User: What does this small helical binder look like at the start, and how does it sit on its target, thioredoxin?

Target: MVLAITDQTFEEEVLKSTQPVLVDLWAPWCGPCRMVGPIIESLSEKNKGKFKFCKLNVDENQRIASSYNIMSIPTLMFFKDSKVVDMVVGAVPEEALQQKIDSLLS

Starting binder: QYTKEQYIDAIGYQLSRLYFAYLRLKKRKGGDEEFEKELLKRIKEAKKYLEDFDEDKIDDIIELLKKSEALIKKVEAAQ

Here is the predicted structure of the unmutated complex.
């Protein structure tokens, strides 16, 4: 259950969220991004009700990526209390992401 | 001796860096039209090779990868 968001919905869906949020920054032309997508979907089911999962297509939505000085994709941003609290650059194993999720839920 | 998949991944990686270098350059006051045009050119080339990968063009792809790295470094140094 990964919500597709845009530059226009980011504030409402991510910054105003009462749950911690993972934002998957991706683009159709990004090969490794396609490998990350299934991992995020799996995590969204495992953490349903505790953590919110979003994806942002940066090829179509450039403002948020520019605002957070994103240097490359895939990049995963972790938000808590309207602030970015962690970033992961590149594809990483699901277990590593689950550990970060667990630490933010405590 | 890279595989087809390794070249595609390399092109995608450099495209990502070109794209975000371009966005950072556009964010700056004053901009630099020449760098913007060069970045857009390399972005278009990289997207083309990803859409229609041709093993007969690997030398051209290697040249794109090298030129993209050099261009990104020039843009970063001018900032």
């Amino acid at each position: 259950m990964v919500l597709a968001i845009t530059d226009q919905t980011f504030e409402e869906e991510v910054l105003k969220s009462t749950q911690p949020v993972l934002v998957d920054l991706w683009a159709p032309w990004c090969g490794p991004c396609r490998m990350v997508g299934p991992i995020i979907e799996s995590l969204s089911e495992k953490n349903k009700g505790k953590f919110k999962f979003c994806k942002l297509n940066v090829d179509e939505n450039q403002r948020i990526a520019s605002s957070y000085n994103i240097m490359s994709i895939p990049t995963l941003m972790f938000f808590k209390d309207s602030k970015v609290v962690d970033m992961v650059v590149g594809a990483v194993p699901e277990e590593a992401l689950q550990q970060k999720i667990d630490s933010l839920l405590s | 001796q890279y595989t087809k998949e390794q070249y595609i991944d390399a092109i995608g990686y450099q495209l990502s860096r070109l794209y975000f270098a371009y966005l950072r350059l556009k964010k700056r006051k004053g901009g630099d039209e020449e760098f913007e045009k060069e970045l857009l050119k390399r972005i278009k080339e990289a997207k083309k090779y990803l859409e229609d990968f041709d093993e007969d063009k690997i030398d051209d792809i290697i040249e794109l990868l090298k030129k993209s790295e050099a261009l990104i470094k020039k843009v970063e140094a001018a900032q």

Model: The prediction cannot place it reliably, so it has no contacts to rely on. All structures and binding outcomes here are computed from models of the complex rather than measured. Each mutant is compared with the parent sequence, meaning the best design so far.

User: Is the D9L mutant predicted to bind more tightly than the parent sequence?

Model: No, predicted binding is essentially unchanged. The swap replaces an acid in the binder's first helix with a hydrophobic side chain, but the placement stays uncertain. D9 remains.

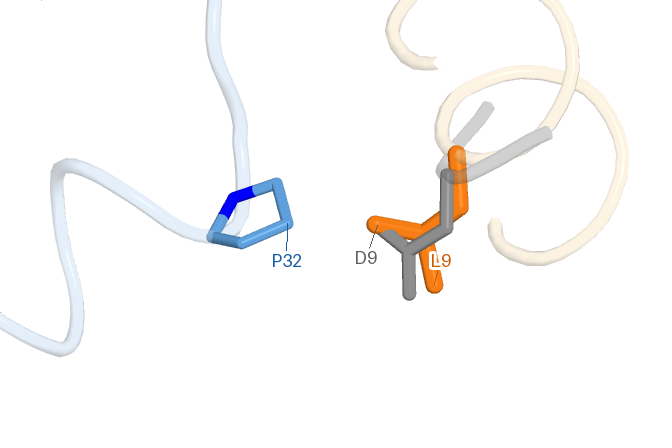
D9L near target P32, with the old side chain in gray, the new one in orange and target residues in blue. These views use one predicted model apiece and draw its polar contacts as dashes; the text goes by what most predictions agree on, which may be fewer bonds.

User: Would Y19G leave predicted binding unaffected?

Model: No, it would drop. Glycine removes an aromatic ring from the first helix and tends to destabilize helices. Either could matter, but neither version docks convincingly enough to tell.

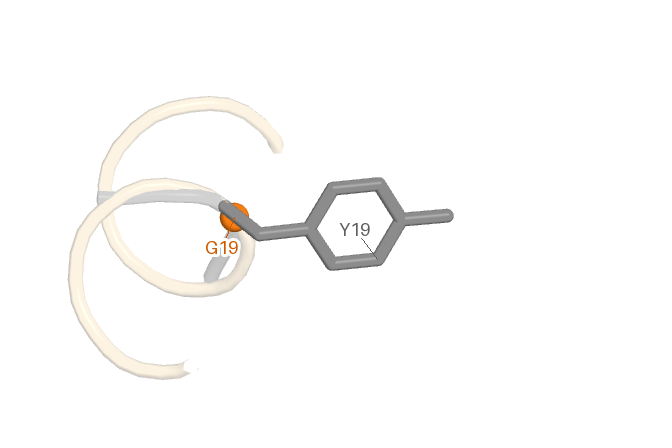
Y19G, with the old binder laid onto the new pose and no target residue close enough to draw.

User: Do L15I and F20D together raise predicted binding?

Model: They don't; they lower it. In the first helix, one swap reshapes a hydrophobic side chain and the other trades a ring for a charge. The pose is still unresolved, and the effects cannot be separated. Neither is kept.

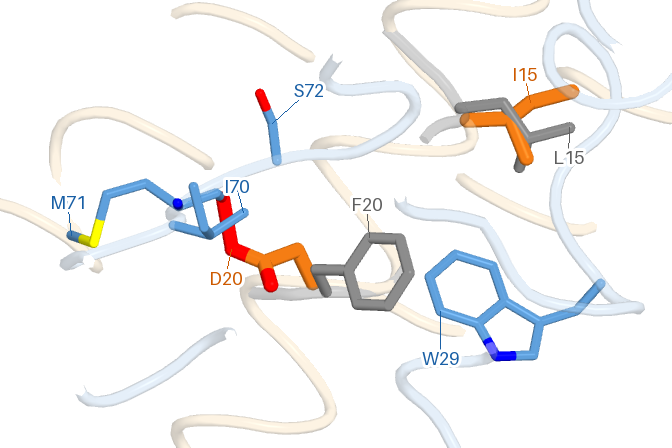
L15I and F20D with target W29, I70, M71 and S72, the old binder laid onto the new pose.

User: Does Y19H give a tighter complex in the model?

Model: No, modelled binding is weaker. Histidine offers a smaller, more polar ring, but without a dependable pose, contacts cannot explain the loss.

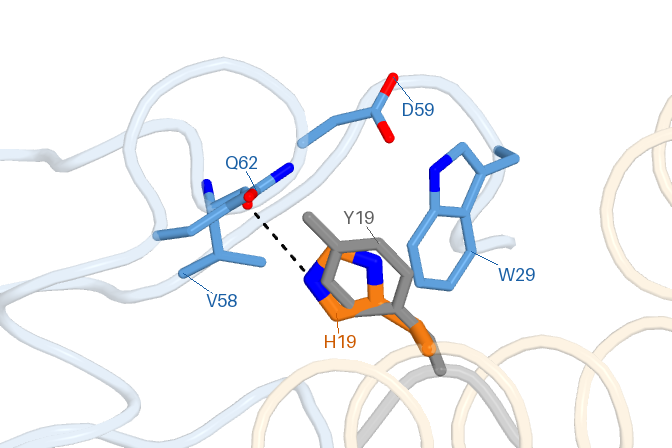
Y19H with target W29, V58, D59 and Q62.

User: Is it true that Y19F would make no difference to predicted binding?

Model: No, it would rise sharply. Removing the tyrosine hydroxyl gives a well-defined complex, with binder F19 nestled against target W29, V58, D59 and Q62. That patch seems to suit a large, wholly nonpolar ring, which glycine, histidine and tyrosine all fail to supply. This mutant becomes the parent sequence.

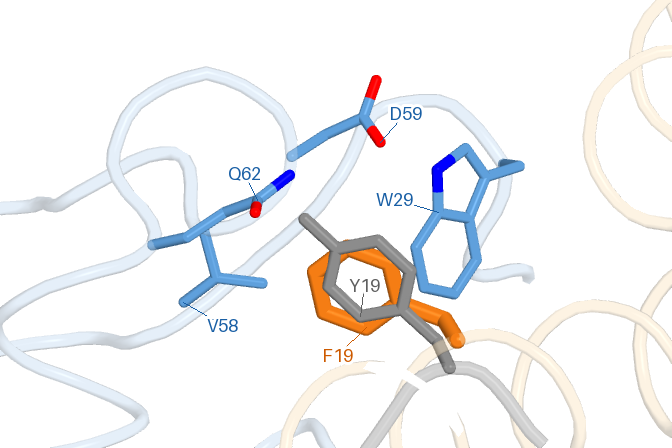
Y19F with target W29, V58, D59 and Q62.

User: Does L50I raise computed binding?

Model: It doesn't; computed binding is flat. L50, in the binder's second helix, rests against target W29, whereas isoleucine only grazes it. A close fit from this side appears dispensable. L50 stays.

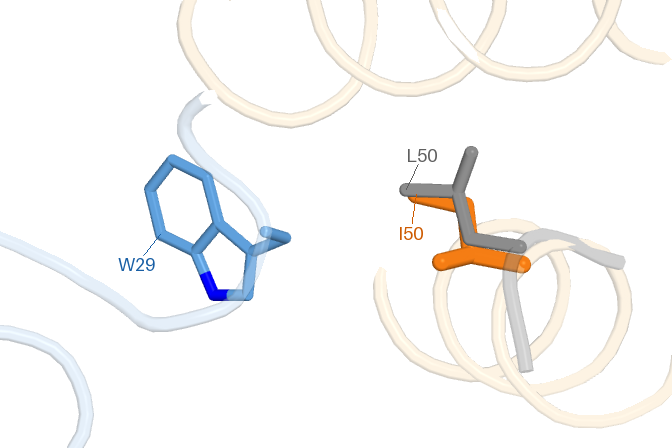
L50I with target W29.

User: Is L15N expected to bind more tightly than the parent sequence?

Model: No, it is expected to bind far more weakly. Binder L15 lies against target W29 from the first helix, and with asparagine the pose becomes unreliable. A short polar amide is probably a poor partner for the broad tryptophan ring.

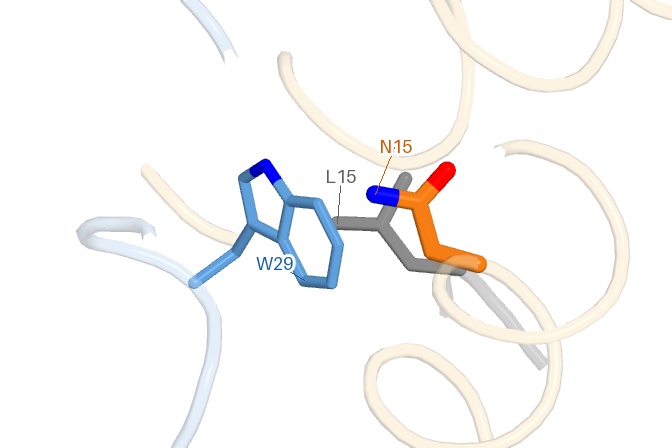
L15N with target W29.

User: Would L15H leave predicted binding as it is?

Model: No, it would fall steeply. Leucine's contact with target W29 again gives way to an uncertain placement. Histidine can stack with tryptophan in principle, but here its polarity or flat shape seems unsuitable.

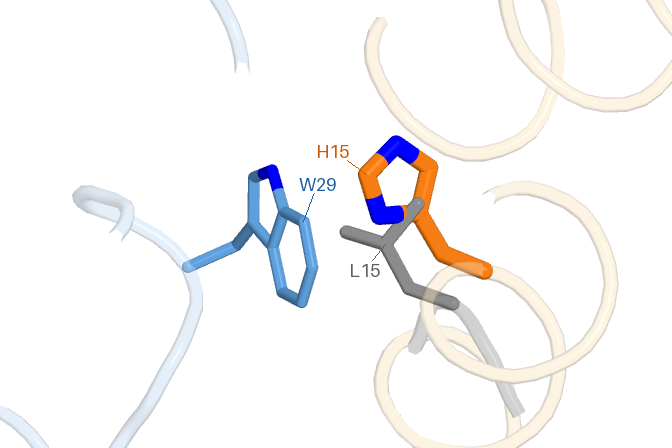
L15H with target W29.

User: Does L15I on its own raise predicted binding?

Model: It does. Both side chains lean on target W29, so the contacts alone don't explain the gain. Isoleucine is similarly hydrophobic but branches nearer the backbone, which may fit the ring better. This also casts suspicion on F20D in the earlier pair, although that binder still had Y19. I15 joins F19 in the parent sequence.

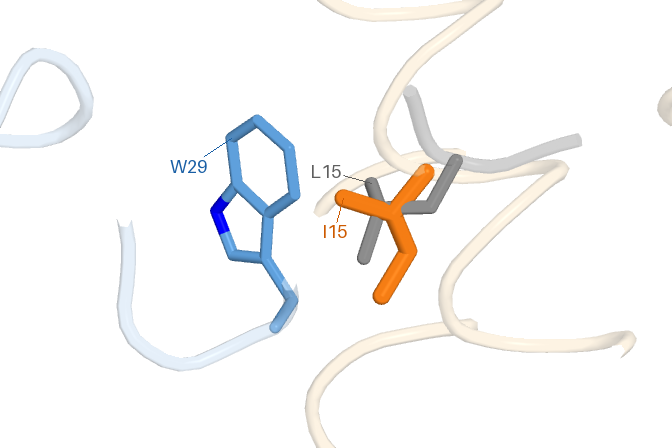
L15I with target W29.

User: Does the I15M mutant bind more tightly in the prediction?

Model: No, predicted binding is much weaker, even though methionine still reaches target W29. Hydrophobic contact alone is apparently insufficient. Considering every residue tried here, the site seems to prefer a compact, branched hydrocarbon over a long flexible chain or a polar group.

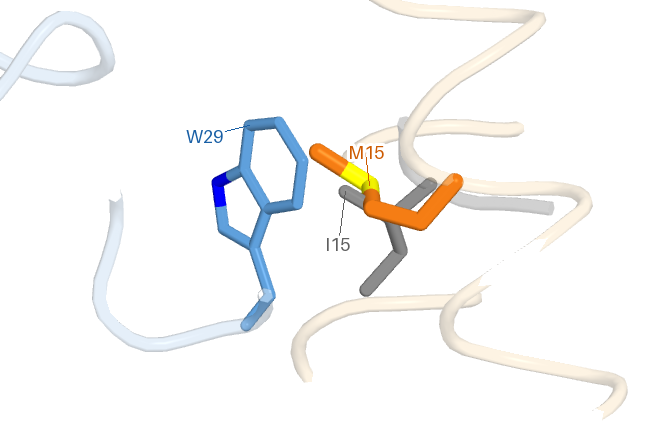
I15M with target W29.

User: Would F20Y with R24F leave modelled binding unaffected?

Model: No, it would drop a long way. In the parent sequence, F20 in the first helix lies along the target loop of I70, M71, S72 and I73, while R24, a turn later, meets M71. The mutant has no trustworthy pose. The added hydroxyl may be hard to accommodate, or a rigid ring may not substitute for flexible arginine, but neither swap can be singled out.

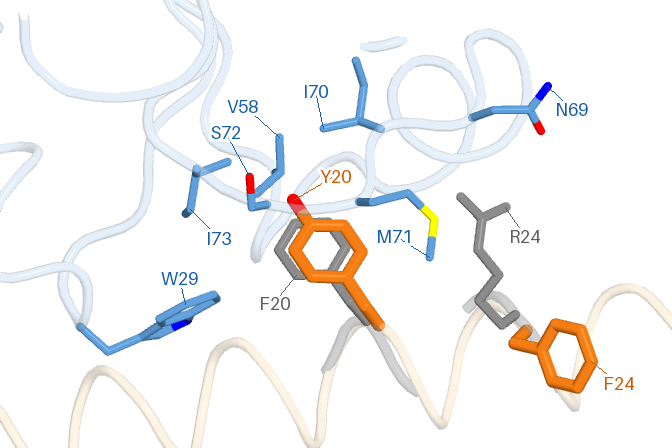
F20Y and R24F with target W29, V58 and the loop from N69 to I73.

User: Does F19Y raise predicted binding now that I15 is present?

Model: It doesn't; it lowers it greatly. Tyrosine keeps the contacts with target W29, V58 and Q62 and forms a hydrogen bond to the V58 backbone, but loses contact with D59. The bond plausibly fails to repay the cost of taking the hydroxyl out of water or shifting the ring. F19 stays.

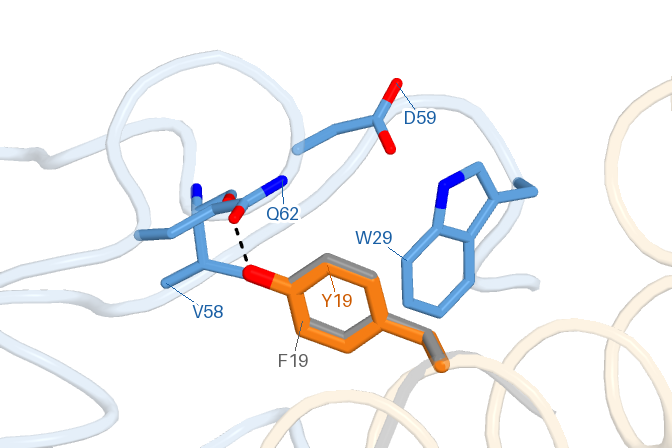
F19Y with target W29, V58, D59 and Q62.

User: Is K26R predicted to tighten binding?

Model: No, the prediction is about the same. K26, toward the end of the binder's first helix, only brushes target Q62, while arginine forms a hydrogen bond with it. Such a bond may gain little if water competes for both partners. K26 is retained.

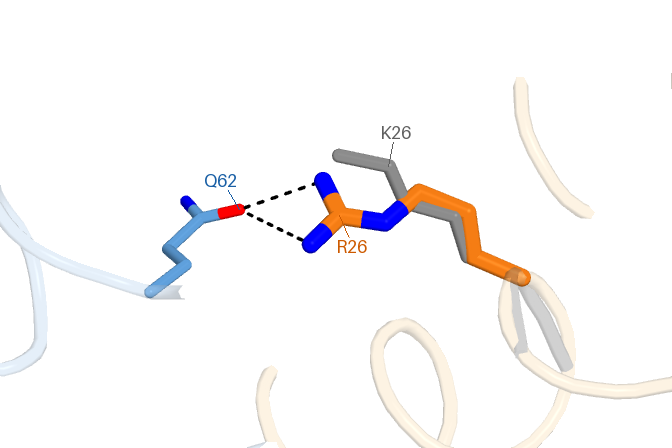
K26R with target Q62.

User: Would L18M with E36I leave computed binding unchanged?

Model: No, it would rise. Neither position 18 in the first helix nor 36 in the second touches the target consistently, before or after. Elsewhere, binder D9 gains a salt bridge with target R34, and binder K26 a hydrogen bond with target Q62. The swaps may adjust how the helices sit together, but that is an inference, and neither can take the credit alone. Both enter the parent sequence.

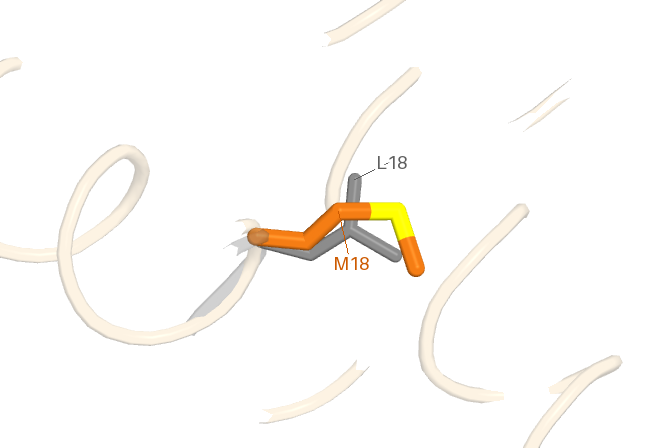
L18M, with no target residue close enough to draw.

User: Does K26R raise predicted binding in this background?

Model: It doesn't; predicted binding is flat again. Lysine already hydrogen-bonds to target Q62 here, and arginine does the same. The two long, basic side chains look interchangeable, and K26 stays.

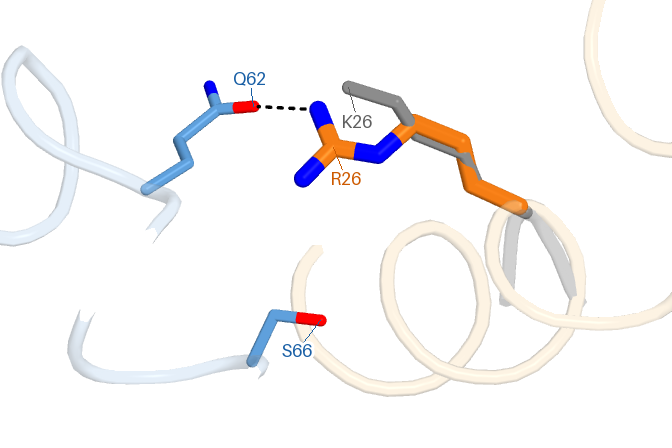
K26R with target Q62 and S66.

User: Is L40A expected to bind more tightly than the parent sequence?

Model: No, expected binding is essentially unchanged. Neither leucine nor the smaller alanine at this second-helix position makes lasting contact with the target. The hydrogen bond from binder K26 to target Q62 disappears, another hint that it contributes little. L40 is kept.

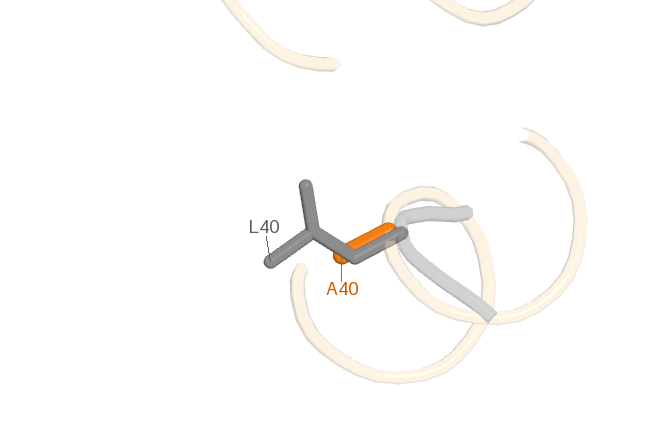
L40A, with no target residue close enough to draw.

User: Which design comes out best overall?

Model: The one carrying L15I, L18M, Y19F and E36I. It has a confidently modelled interface and is predicted to bind far better than the starting design.

Final binder: QYTKEQYIDAIGYQISRMFFAYLRLKKRKGGDEEFIKELLKRIKEAKKYLEDFDEDKIDDIIELLKKSEALIKKVEAAQ

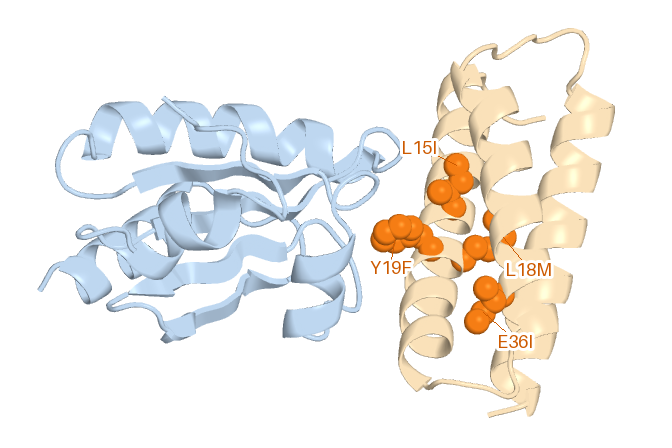
The whole final complex, with the target in pale blue, the binder in pale orange and side chains that differ from the start as orange spheres.

User: What does this target want from a binder?

Model: The predictions favor a closely fitted, mostly nonpolar face on the binder's first helix. Position 19 does best with phenylalanine, set against target W29, V58, D59 and Q62. Position 15 favors a branched hydrophobic side chain against W29, with isoleucine ahead of leucine. Binder S16 and L50 also meet W29, though position 50 tolerates isoleucine, and binder L23 rests against target Q62.

Binder F20 covers the target loop from I70 to I73, with R24 alongside at M71. Both look worth preserving, although they change only within paired swaps. Away from the interface, the predictions favor M18 and I36 as a pair.

Polar contacts surround this core. Binder D9 and K47 form salt bridges with target R34 and D59, respectively. Binder K27 hydrogen-bonds to target N69 and the S66 backbone, and binder K26 to target Q62, where arginine serves equally well. The individual value of these bonds is not established.

The predictions argue against glycine, histidine or tyrosine at binder position 19, against asparagine, histidine or methionine at 15, and against combining F20Y with R24F. They reward shape and nonpolar fit around target W29 more than an extra hydrogen bond.